Recognition of a helical face of HPr by an antibody Fv

A site built mostly from helices asks a binder to satisfy two kinds of chemistry at once. Nonpolar side chains reward close covering, while the lysines, glutamates and glutamines among them are costly to strip of water unless they receive a polar partner. Such a site is considered here on the phosphocarrier protein HPr from Gammaproteobacteria, with an antibody Fv as the binder.

The target sequence is: MLTTQCTIVNAKGMHARAAAEVVKLAECYQSNITIKYQGKQVSADNLLNLLTLAANCGKTVEITAEGADEKQAIVALESLFHQGFYES

The starting Fv is: VH: EVQLVQSGAEVKKPGASVKVSCKASGYTLTDYDMHWVRQAPGQGLEWIGYIIPSVGLPTYRRKFQGRVTMTADTSTSTVYMELSSLRSEDTAVYYCARPLPGTWIPAILGYWGQGTLVTVSS VL: DVQVTQSPSSLSASVGDRVTITCRSSQSIKGLFADDHLSWYLHKPGKAPQLLIYEASKRASGVPDRFSGSGSGTDFTLTISSLQPEDFATYYCQQINKRTVTFGQGTKVEIK

Structure prediction before any mutation:
């Protein structure tokens, strides 16, 4: 089990398109991936639940991956967040 | 203008090792996974695995686990695949390949090296 | 561990023929965005493989429109609507499951 912290850097934050990028990425990994923000923890493969986090630009979330490919999943999620979900 | 240029052909004896290089240009090596695929004579394409160059983290197909080592040198924009304990059935053309940009499915292999023939013979 | 079987293993056709190659996987890949993880490649002797079709039906850049892909779930088809002399090659389907890759055994297309 690996845990990291990622800061949201895109202006719109964790909105529908950004959350869709998280789901797409999570679907590529065997590991169970969860995101925690302000005491709320949701699965990274659930689009609607990701939207309930209401995580805005400048906020930091905690990402946990557990499984055979957890290292690869964490690296990919860190990169996705660092790139602002491919948004400006 | 993406190019993947591989090292030259090699002839090896059974039990030896081979290390094939793949030099990337036209993009930043650490932006994409690098895959390795081989084709033995008269056989189809066979996926070996991939490496994440930014952190040097490989994933290997189960068949090759324990015999293959993939590494990356970001300073030279080069990835390597080393296969040990060579057997005659390892005779093949070995390719490096990079995913397409902008797709969420990471192993859609849009760019390929020219191939490296490895011959394993007594 | 996805198994992928192509049919036929080889075929002979004339220039201008319609050619159909099928790919059957042992496992359907499912997810909100993870349907149809199937690609098609062309491979000629002495050359690197070339991506033709990805996501079951999308043509890669520069691929002529005579190449088309269709299918879903476990059954997929590559169609060449009018075979050209440069199209004799071996064709491979590829399925991706959780970043692991499986190729079909290949279909050799020979021109009569």
């Amino acid at each position: 089990m690996l845990t990291t912290q990622c800061t949201i850097v895109n202006a719109k934050g964790m909105h529908a398109r950004a959350a869709a990028e998280v789901v797409k990425l999570a679907e590529c990994y065997q590991s169970n991936i969860t995101i925690k923000y302000q005491g709320k923890q949701v699965s990274a493969d659930n689009l609607l639940n990701l939207l309930t986090l209401a995580a805005n630009c400048g906020k930091t979330v905690e990402i946990t991956a557990e499984g055979a490919d957890e290292k690869q999943a964490i690296v990919a999620l860190e990169s996705l967040f660092h790139q602002g979900f491919y948004e400006s | 203008e993406v190019q993947l240029v591989q090292s030259g052909a090699e002839v090896k004896k059974p039990g030896a090792s081979v290390k094939v290089s793949c030099k990337a240009s036209g993009y930043t090596l650490t932006d994409y996974d690098m895959h390795w695929v081989r084709q033995a004579p008269g056989q189809g394409l066979e996926w070996i695995g991939y490496i994440i160059p930014s952190v040097g983290l490989p994933t290997y197909r189960r068949k090759f686990q324990g015999r293959v080592t993939m590494t990356a040198d970001t300073s030279t924009s080069t990835v390597y695949m080393e296969l040990s304990s060579l057997r005659s059935e390892d005779t093949a053309v070995y390719y490096c390949a990079r995913p397409l940009p902008g797709t969420w499915i990471p192993a859609i292999l849009g760019y390929w090296g020219q191939g490296t023939l490895v011959t394993v013979s007594s | 561990d996805v198994q992928v079987t192509q049919s036929p293993s080889s075929l002979s056709a004339s220039v201008g023929d319609r050619v159909t190659i099928t790919c059957r996987s042992s496992q359907s890949i499912k997810g909100l965005f993870a349907d149809d993880h199937l690609s098609w490649y062309l491979h000629k002797p002495g050359k690197a493989p070339q991506l033709l079709i990805y996501e079951a039906s999308k043509r890669a850049s520069g691929v002529p429109d005579r190449f088309s892909g269709s299918g879903s779930g476990t059954d997929f088809t590559l169609t060449i609507s009018s075979l050209q002399p440069e199209d004799f090659a071996t064709y491979y389907c590829q399925q991706i499951n959780k970043r692991t890759v499986t190729f079909g055994q290949g279909t050799k297309v020979e021109i009569k």

All structures and outcomes described here come from computation, and none has been measured in the laboratory. Binder residues carry the prefix VH or VL and are numbered sequentially along each chain, while residues without a prefix belong to HPr. Each candidate is made from, and compared with, the best design so far, called the parent.

In the starting model, CDR-H2 lies against the helix bearing K71, Q72 and V75, and VH T59 forms a hydrogen bond to Q72. CDR-H3 and CDR-L1 meet the helix bearing K24, E27 and C28, and CDR-L3 reaches the loop that follows it at Y29 and Q30.

The first candidate, VL L32→P/R99→G, ranks about level with the parent. In CDR-L1, the leucine touches V23 and L47 and makes a backbone hydrogen bond to E27, whereas proline, which has no amide hydrogen, keeps only V23. In CDR-L3, glycine exchanges the arginine's packing against C28 and Y29, and its hydrogen bond to Y29, for a main-chain hydrogen bond with C28. The Fv also shifts, bringing VH I52 against V75 and both VL D36 and VL E55 into salt bridges with K24. Gains and losses appear to cancel, and the parent is kept.

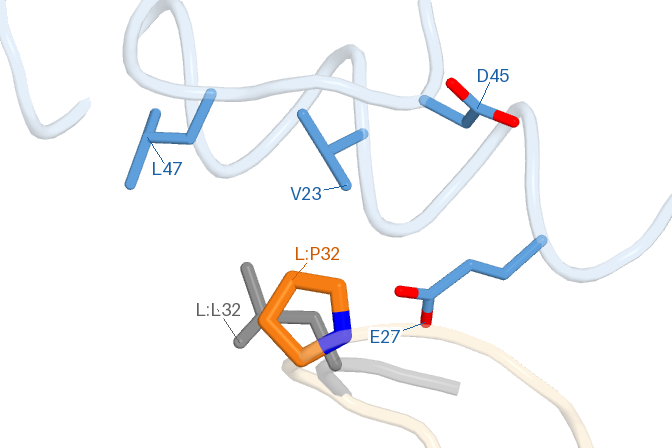
VL L32→P is shown near V23, E27, D45 and L47, with the old side chain in gray, the new one in orange and target residues in blue. Throughout, dashed lines are the polar contacts of just the one model drawn; the text counts only contacts that most of the models share.

With VH S54→V/W104→R, predicted binding is much weaker. In the parent, the CDR-H2 serine only grazes V75, while the CDR-H3 tryptophan rests against K24 and C28. The candidate cannot be placed reliably on HPr, so its contacts are unknown. Putting a cation in place of an aromatic ring beside K24 is a plausible cause, but the valine may contribute too. Neither replacement is retained.

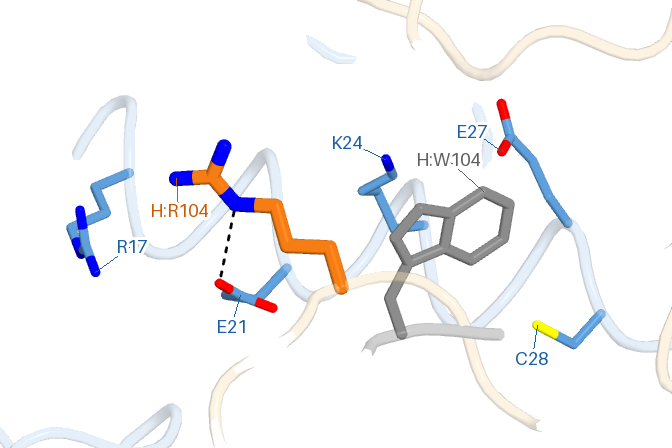
VH W104→R is shown with target residues R17, E21, K24, E27 and C28.

The pair VH D33→F/W104→V improves the modelled interface. Where tryptophan meets K24 and C28, the smaller valine settles among K24, L25, L80 and Y86. Its neighbour VH I105 now covers K24 and C28, and VH Y50 reaches Q72. In CDR-H1, the aspartate has no steady contact, and phenylalanine brushes Y29, Q72 and V75. A compact side chain probably lets CDR-H3 seat itself on a largely nonpolar patch, although the effects of the two replacements cannot be separated. This candidate becomes the parent.

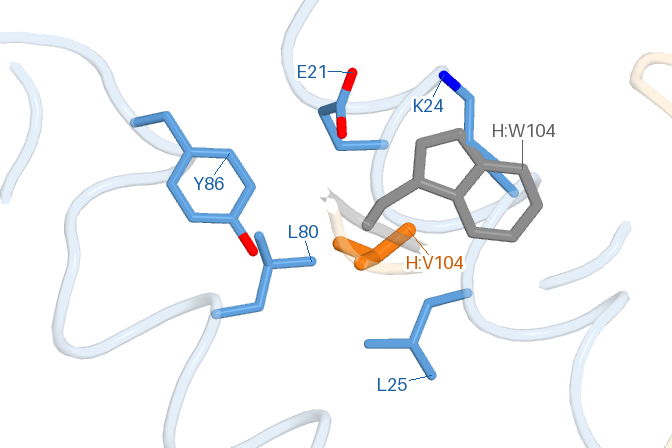
VH W104→V is shown among E21, K24, L25, L80 and Y86, with the old binder superimposed on the new pose.

Predicted binding is essentially unchanged by VH T103→S/VL R99→G. The CDR-H3 threonine makes a backbone hydrogen bond to Y86, which serine only skims. The arginine, lying against Q30 and D69 in this parent, again gives way to a main-chain bond between glycine and C28. Elsewhere, VH I52 takes over V75 from VH V55 and VL I96 reaches C28, but VL K98 loses its hydrogen bonds to the backbone of E27 and Y29. The exchange seems an even one, and the parent stands.

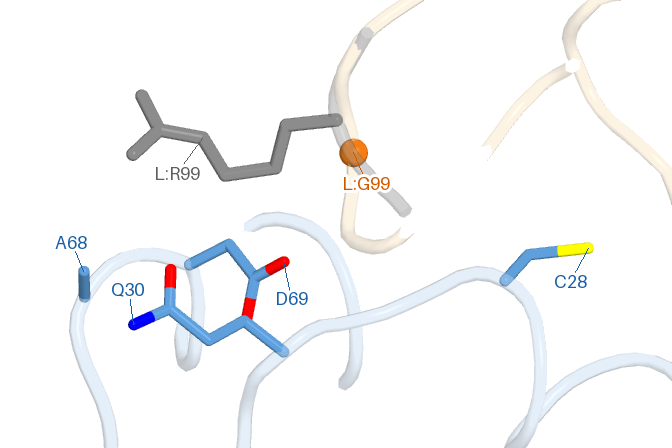
VL R99→G is shown with target residues C28, Q30, A68 and D69.

The candidate VH A107→F/VL R99→G ranks higher than the parent. The CDR-H3 alanine makes no steady contact, whereas phenylalanine extends to C28 and Y29, where the helix runs into the loop. Glycine once more trades Q30 and D69 for the backbone bond with C28. VH V104 adds E21, VH I52 adds V75, and VH P106 moves from C28 to L25, while VH Y50 leaves Q72 and VH T103 loses its bond to Y86. An aromatic ring suits a surface of sulfur and tyrosine, and since the glycine has brought no net gain in other pairings, phenylalanine is the likelier contributor. It is not tested alone, however, and both replacements are carried forward.

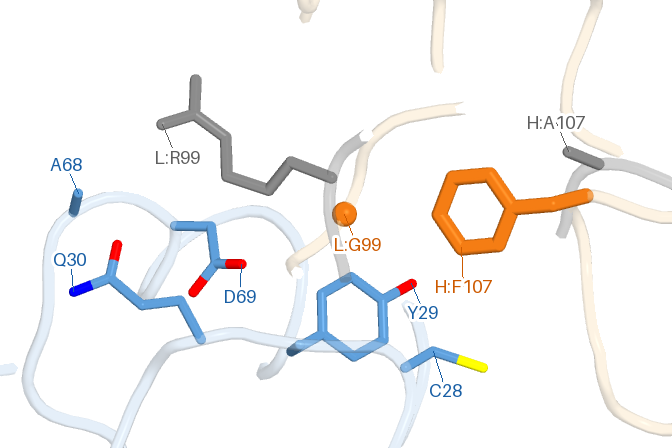
VH A107→F/VL R99→G is shown with target residues C28, Y29, Q30, A68 and D69.

The modelled interface deteriorates with VH P106→F/VL H37→T. Proline sits against L25, but phenylalanine contacts A76 on the other helix instead. In CDR-L1, histidine lies over E27 and C28, and the shorter threonine holds no steady contact. The cost may come from uncovering these residues, from losing the proline's restraint on CDR-H3, or from both. The candidate is set aside.

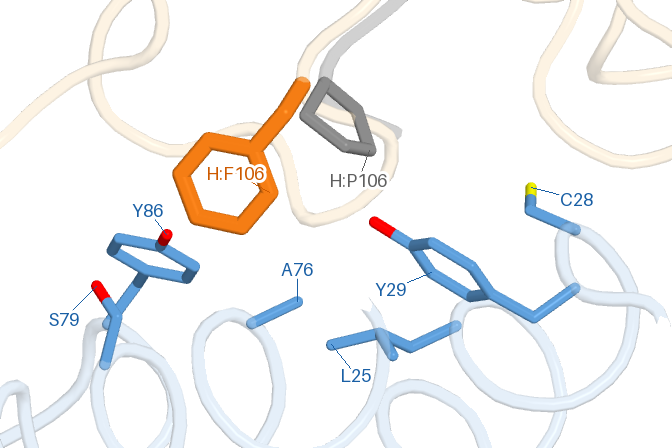
VH P106→F is shown with target residues L25, C28, Y29, A76, S79 and Y86.

The single replacement VH L57→Q reduces predicted binding. Leucine in CDR-H2 spans K71 and Q72, while glutamine keeps only K71. Although both target residues have polar tips, their methylene groups offer a nonpolar surface, which a branched hydrocarbon probably covers better than an amide does. Leucine is retained.

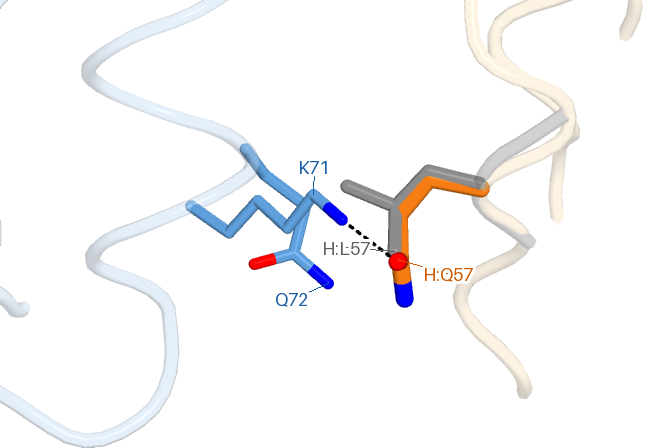
VH L57→Q is shown beside target residues K71 and Q72.

Next, VH P58→T/V104→H ranks far lower than the parent. The CDR-H2 position has only a glancing contact with Q72, whether it is proline or threonine. In CDR-H3, histidine keeps E21, L80 and Y86 and adds a hydrogen bond to E21, but it lacks the valine's contacts with K24 and L25. VH I105 also leaves K24, VH P106 leaves L25 and VL H37 leaves C28. New contacts from VH Y50 to Q72 and VL I96 to C28, and a hydrogen bond from VL H37 to E27, do not compensate. The larger, polar ring seems to lift CDR-H3 away from the helix, though an effect of losing the proline cannot be excluded. The parent is kept.

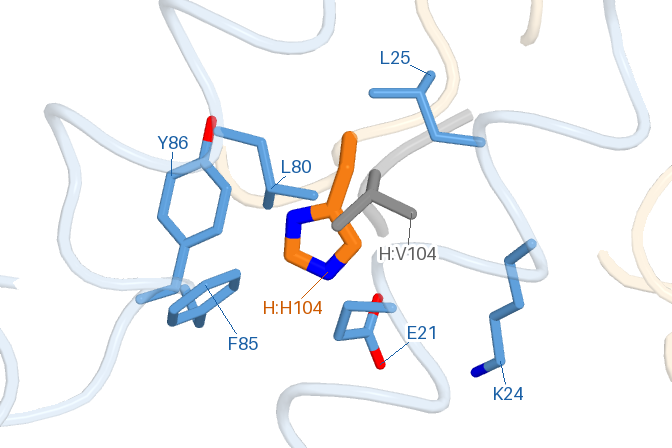
VH V104→H is shown among target residues E21, K24, L25, L80, F85 and Y86.

With VL D36→W/H37→D, predicted binding is greatly reduced. The parent's aspartate forms a salt bridge with K24, and its histidine covers E27 and C28. Tryptophan makes only marginal contact with K24 and E27, and the new aspartate has no steady partner. CDR-L1 thus loses an ion pair, takes on bulk and places a negative charge near E27, any of which could be unfavorable. Both replacements are dropped.

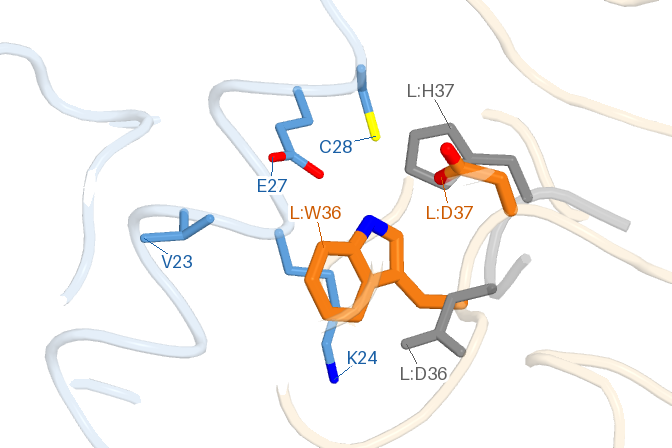
VL D36→W/H37→D is shown with target residues V23, K24, E27 and C28.

On its own, VL D36→N leaves the ranking about where it was. Asparagine preserves the shape of aspartate without its charge, and the salt bridge to K24 disappears with no steady contact in its place. This ion pair apparently contributes little, perhaps because its attraction barely repays the cost of desolvation. By inference, the preceding candidate suffers more from the tryptophan or from the change at VL 37 than from the missing bridge. The parent keeps its aspartate.

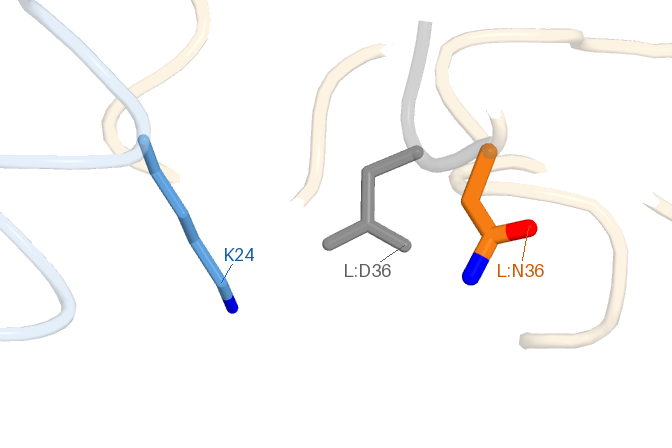
VL D36→N is shown beside target residue K24.

For VL H37→K, predicted binding is stronger. Lysine preserves the histidine's contacts with E27 and C28, and adds a salt bridge to E27 and a hydrogen bond to the backbone of K24. Here the gain belongs to a single replacement. The likely reason is that the flexible hydrocarbon chain maintains the packing while delivering an ammonium group to both a carboxylate and a carbonyl oxygen. This candidate becomes the parent.

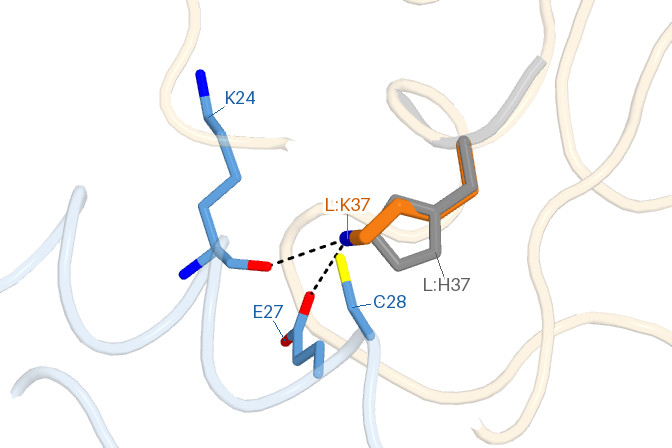
VL H37→K is shown with target residues K24, E27 and C28.

The combination VH V104→P/VL K37→L ranks worse. Proline touches the same residues as valine does in this parent, namely E21, K24, L80 and Y86. Leucine, by contrast, can form neither the lysine's salt bridge nor its hydrogen bond, and it scarcely reaches E27 and C28. VH I105 also loses its packing against K24, as does VL F33 against E27. The contacts point mainly to the loss of lysine, although proline could also alter the shape of CDR-H3. The parent is unchanged.

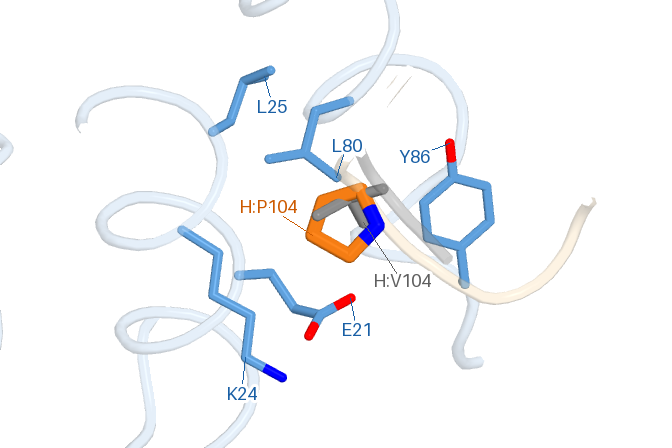
VH V104→P is shown among target residues E21, K24, L25, L80 and Y86.

Under VH F33→I/F107→P, the modelled interface deteriorates sharply. In the parent, VH F33 lightly touches Y29 and A76, and VH F107 lies against C28 and Y29. No dependable arrangement of the new complex emerges, so there are no contacts to compare. Removing both rings near Y29 while constraining the CDR-H3 backbone could account for the result, but the share of each replacement is unknown. Both phenylalanines stay.

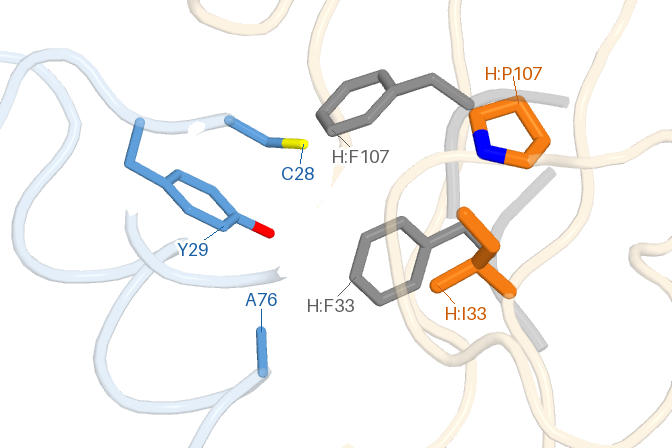
VH F33→I/F107→P is shown with target residues C28, Y29 and A76.

The replacement VH I52→W weakens predicted binding. Isoleucine in CDR-H2 contacts both Q72 and V75, about one helical turn apart, while tryptophan retains only V75. The broad, rigid indole presumably follows this surface less closely than a branched aliphatic group. Isoleucine is kept.

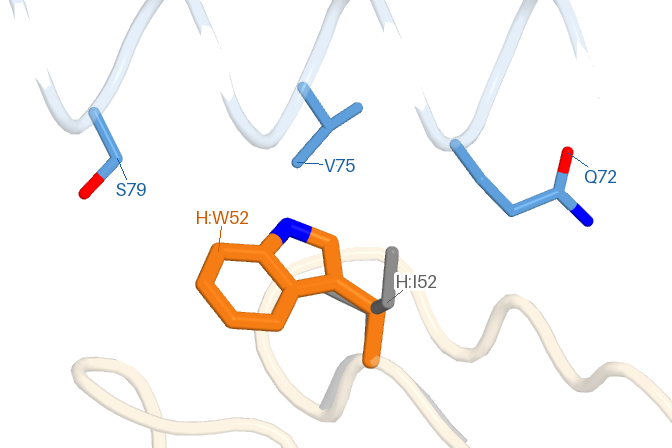
VH I52→W is shown with target residues Q72, V75 and S79.

With VL A34→S, predicted binding is about the same. Alanine and serine both lie at the fringe of the interface in CDR-L1, in faint contact with E27. The added hydroxyl appears to find no partner and to disturb nothing, and the replacement is not adopted.

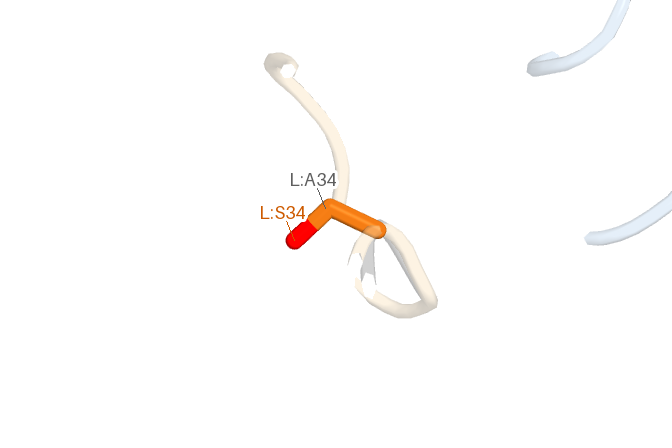
VL A34→S is shown with no target residue near enough to be drawn.

The best design overall carries VH D33→F/W104→V/A107→F and VL H37→K/R99→G. It ranks far higher than the starting Fv, and its interface is predicted with confidence.

Its sequence is: VH: EVQLVQSGAEVKKPGASVKVSCKASGYTLTDYFMHWVRQAPGQGLEWIGYIIPSVGLPTYRRKFQGRVTMTADTSTSTVYMELSSLRSEDTAVYYCARPLPGTVIPFILGYWGQGTLVTVSS VL: DVQVTQSPSSLSASVGDRVTITCRSSQSIKGLFADDKLSWYLHKPGKAPQLLIYEASKRASGVPDRFSGSGSGTDFTLTISSLQPEDFATYYCQQINKGTVTFGQGTKVEIK

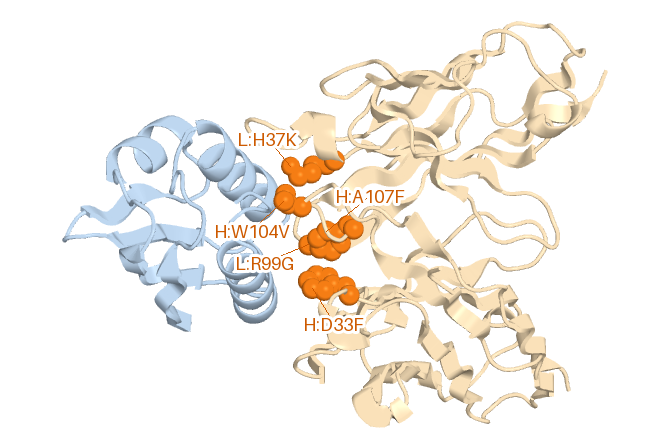
The whole final complex is shown with HPr in pale blue, the Fv in pale orange and the side chains that differ from the start as orange spheres.

The predictions favor a binder that covers the stretch of HPr from A20 to Y29 with nonpolar groups of well-matched size. CDR-H3 supplies a compact valine at VH 104 against E21, K24, L80 and Y86, followed by VH I105 over K24 and C28, VH P106 on L25, and an aromatic ring at VH 107 against C28 and Y29. VL F33 covers the same helix from CDR-L1. On the other helix, branched aliphatic residues are preferred at VH 52 and VH 57, alongside the hydrogen bond from VH T59 to Q72.

Among the polar contacts, the best supported is a long cationic side chain at VL 37 that engages E27 and the backbone of K24. Backbone hydrogen bonds from VL L32 and VL F33 to E27, and from VL G99 to C28, accompany it, whereas the charge at VL 36 is dispensable and VL 34 tolerates serine. The predictions disfavor tryptophan at VH 52 and glutamine at VH 57. On the less direct evidence of paired replacements, they also argue against large polar or charged residues at VH 104, phenylalanine at VH 106, loss of the rings near Y29, and a short, acidic or purely aliphatic side chain at VL 37.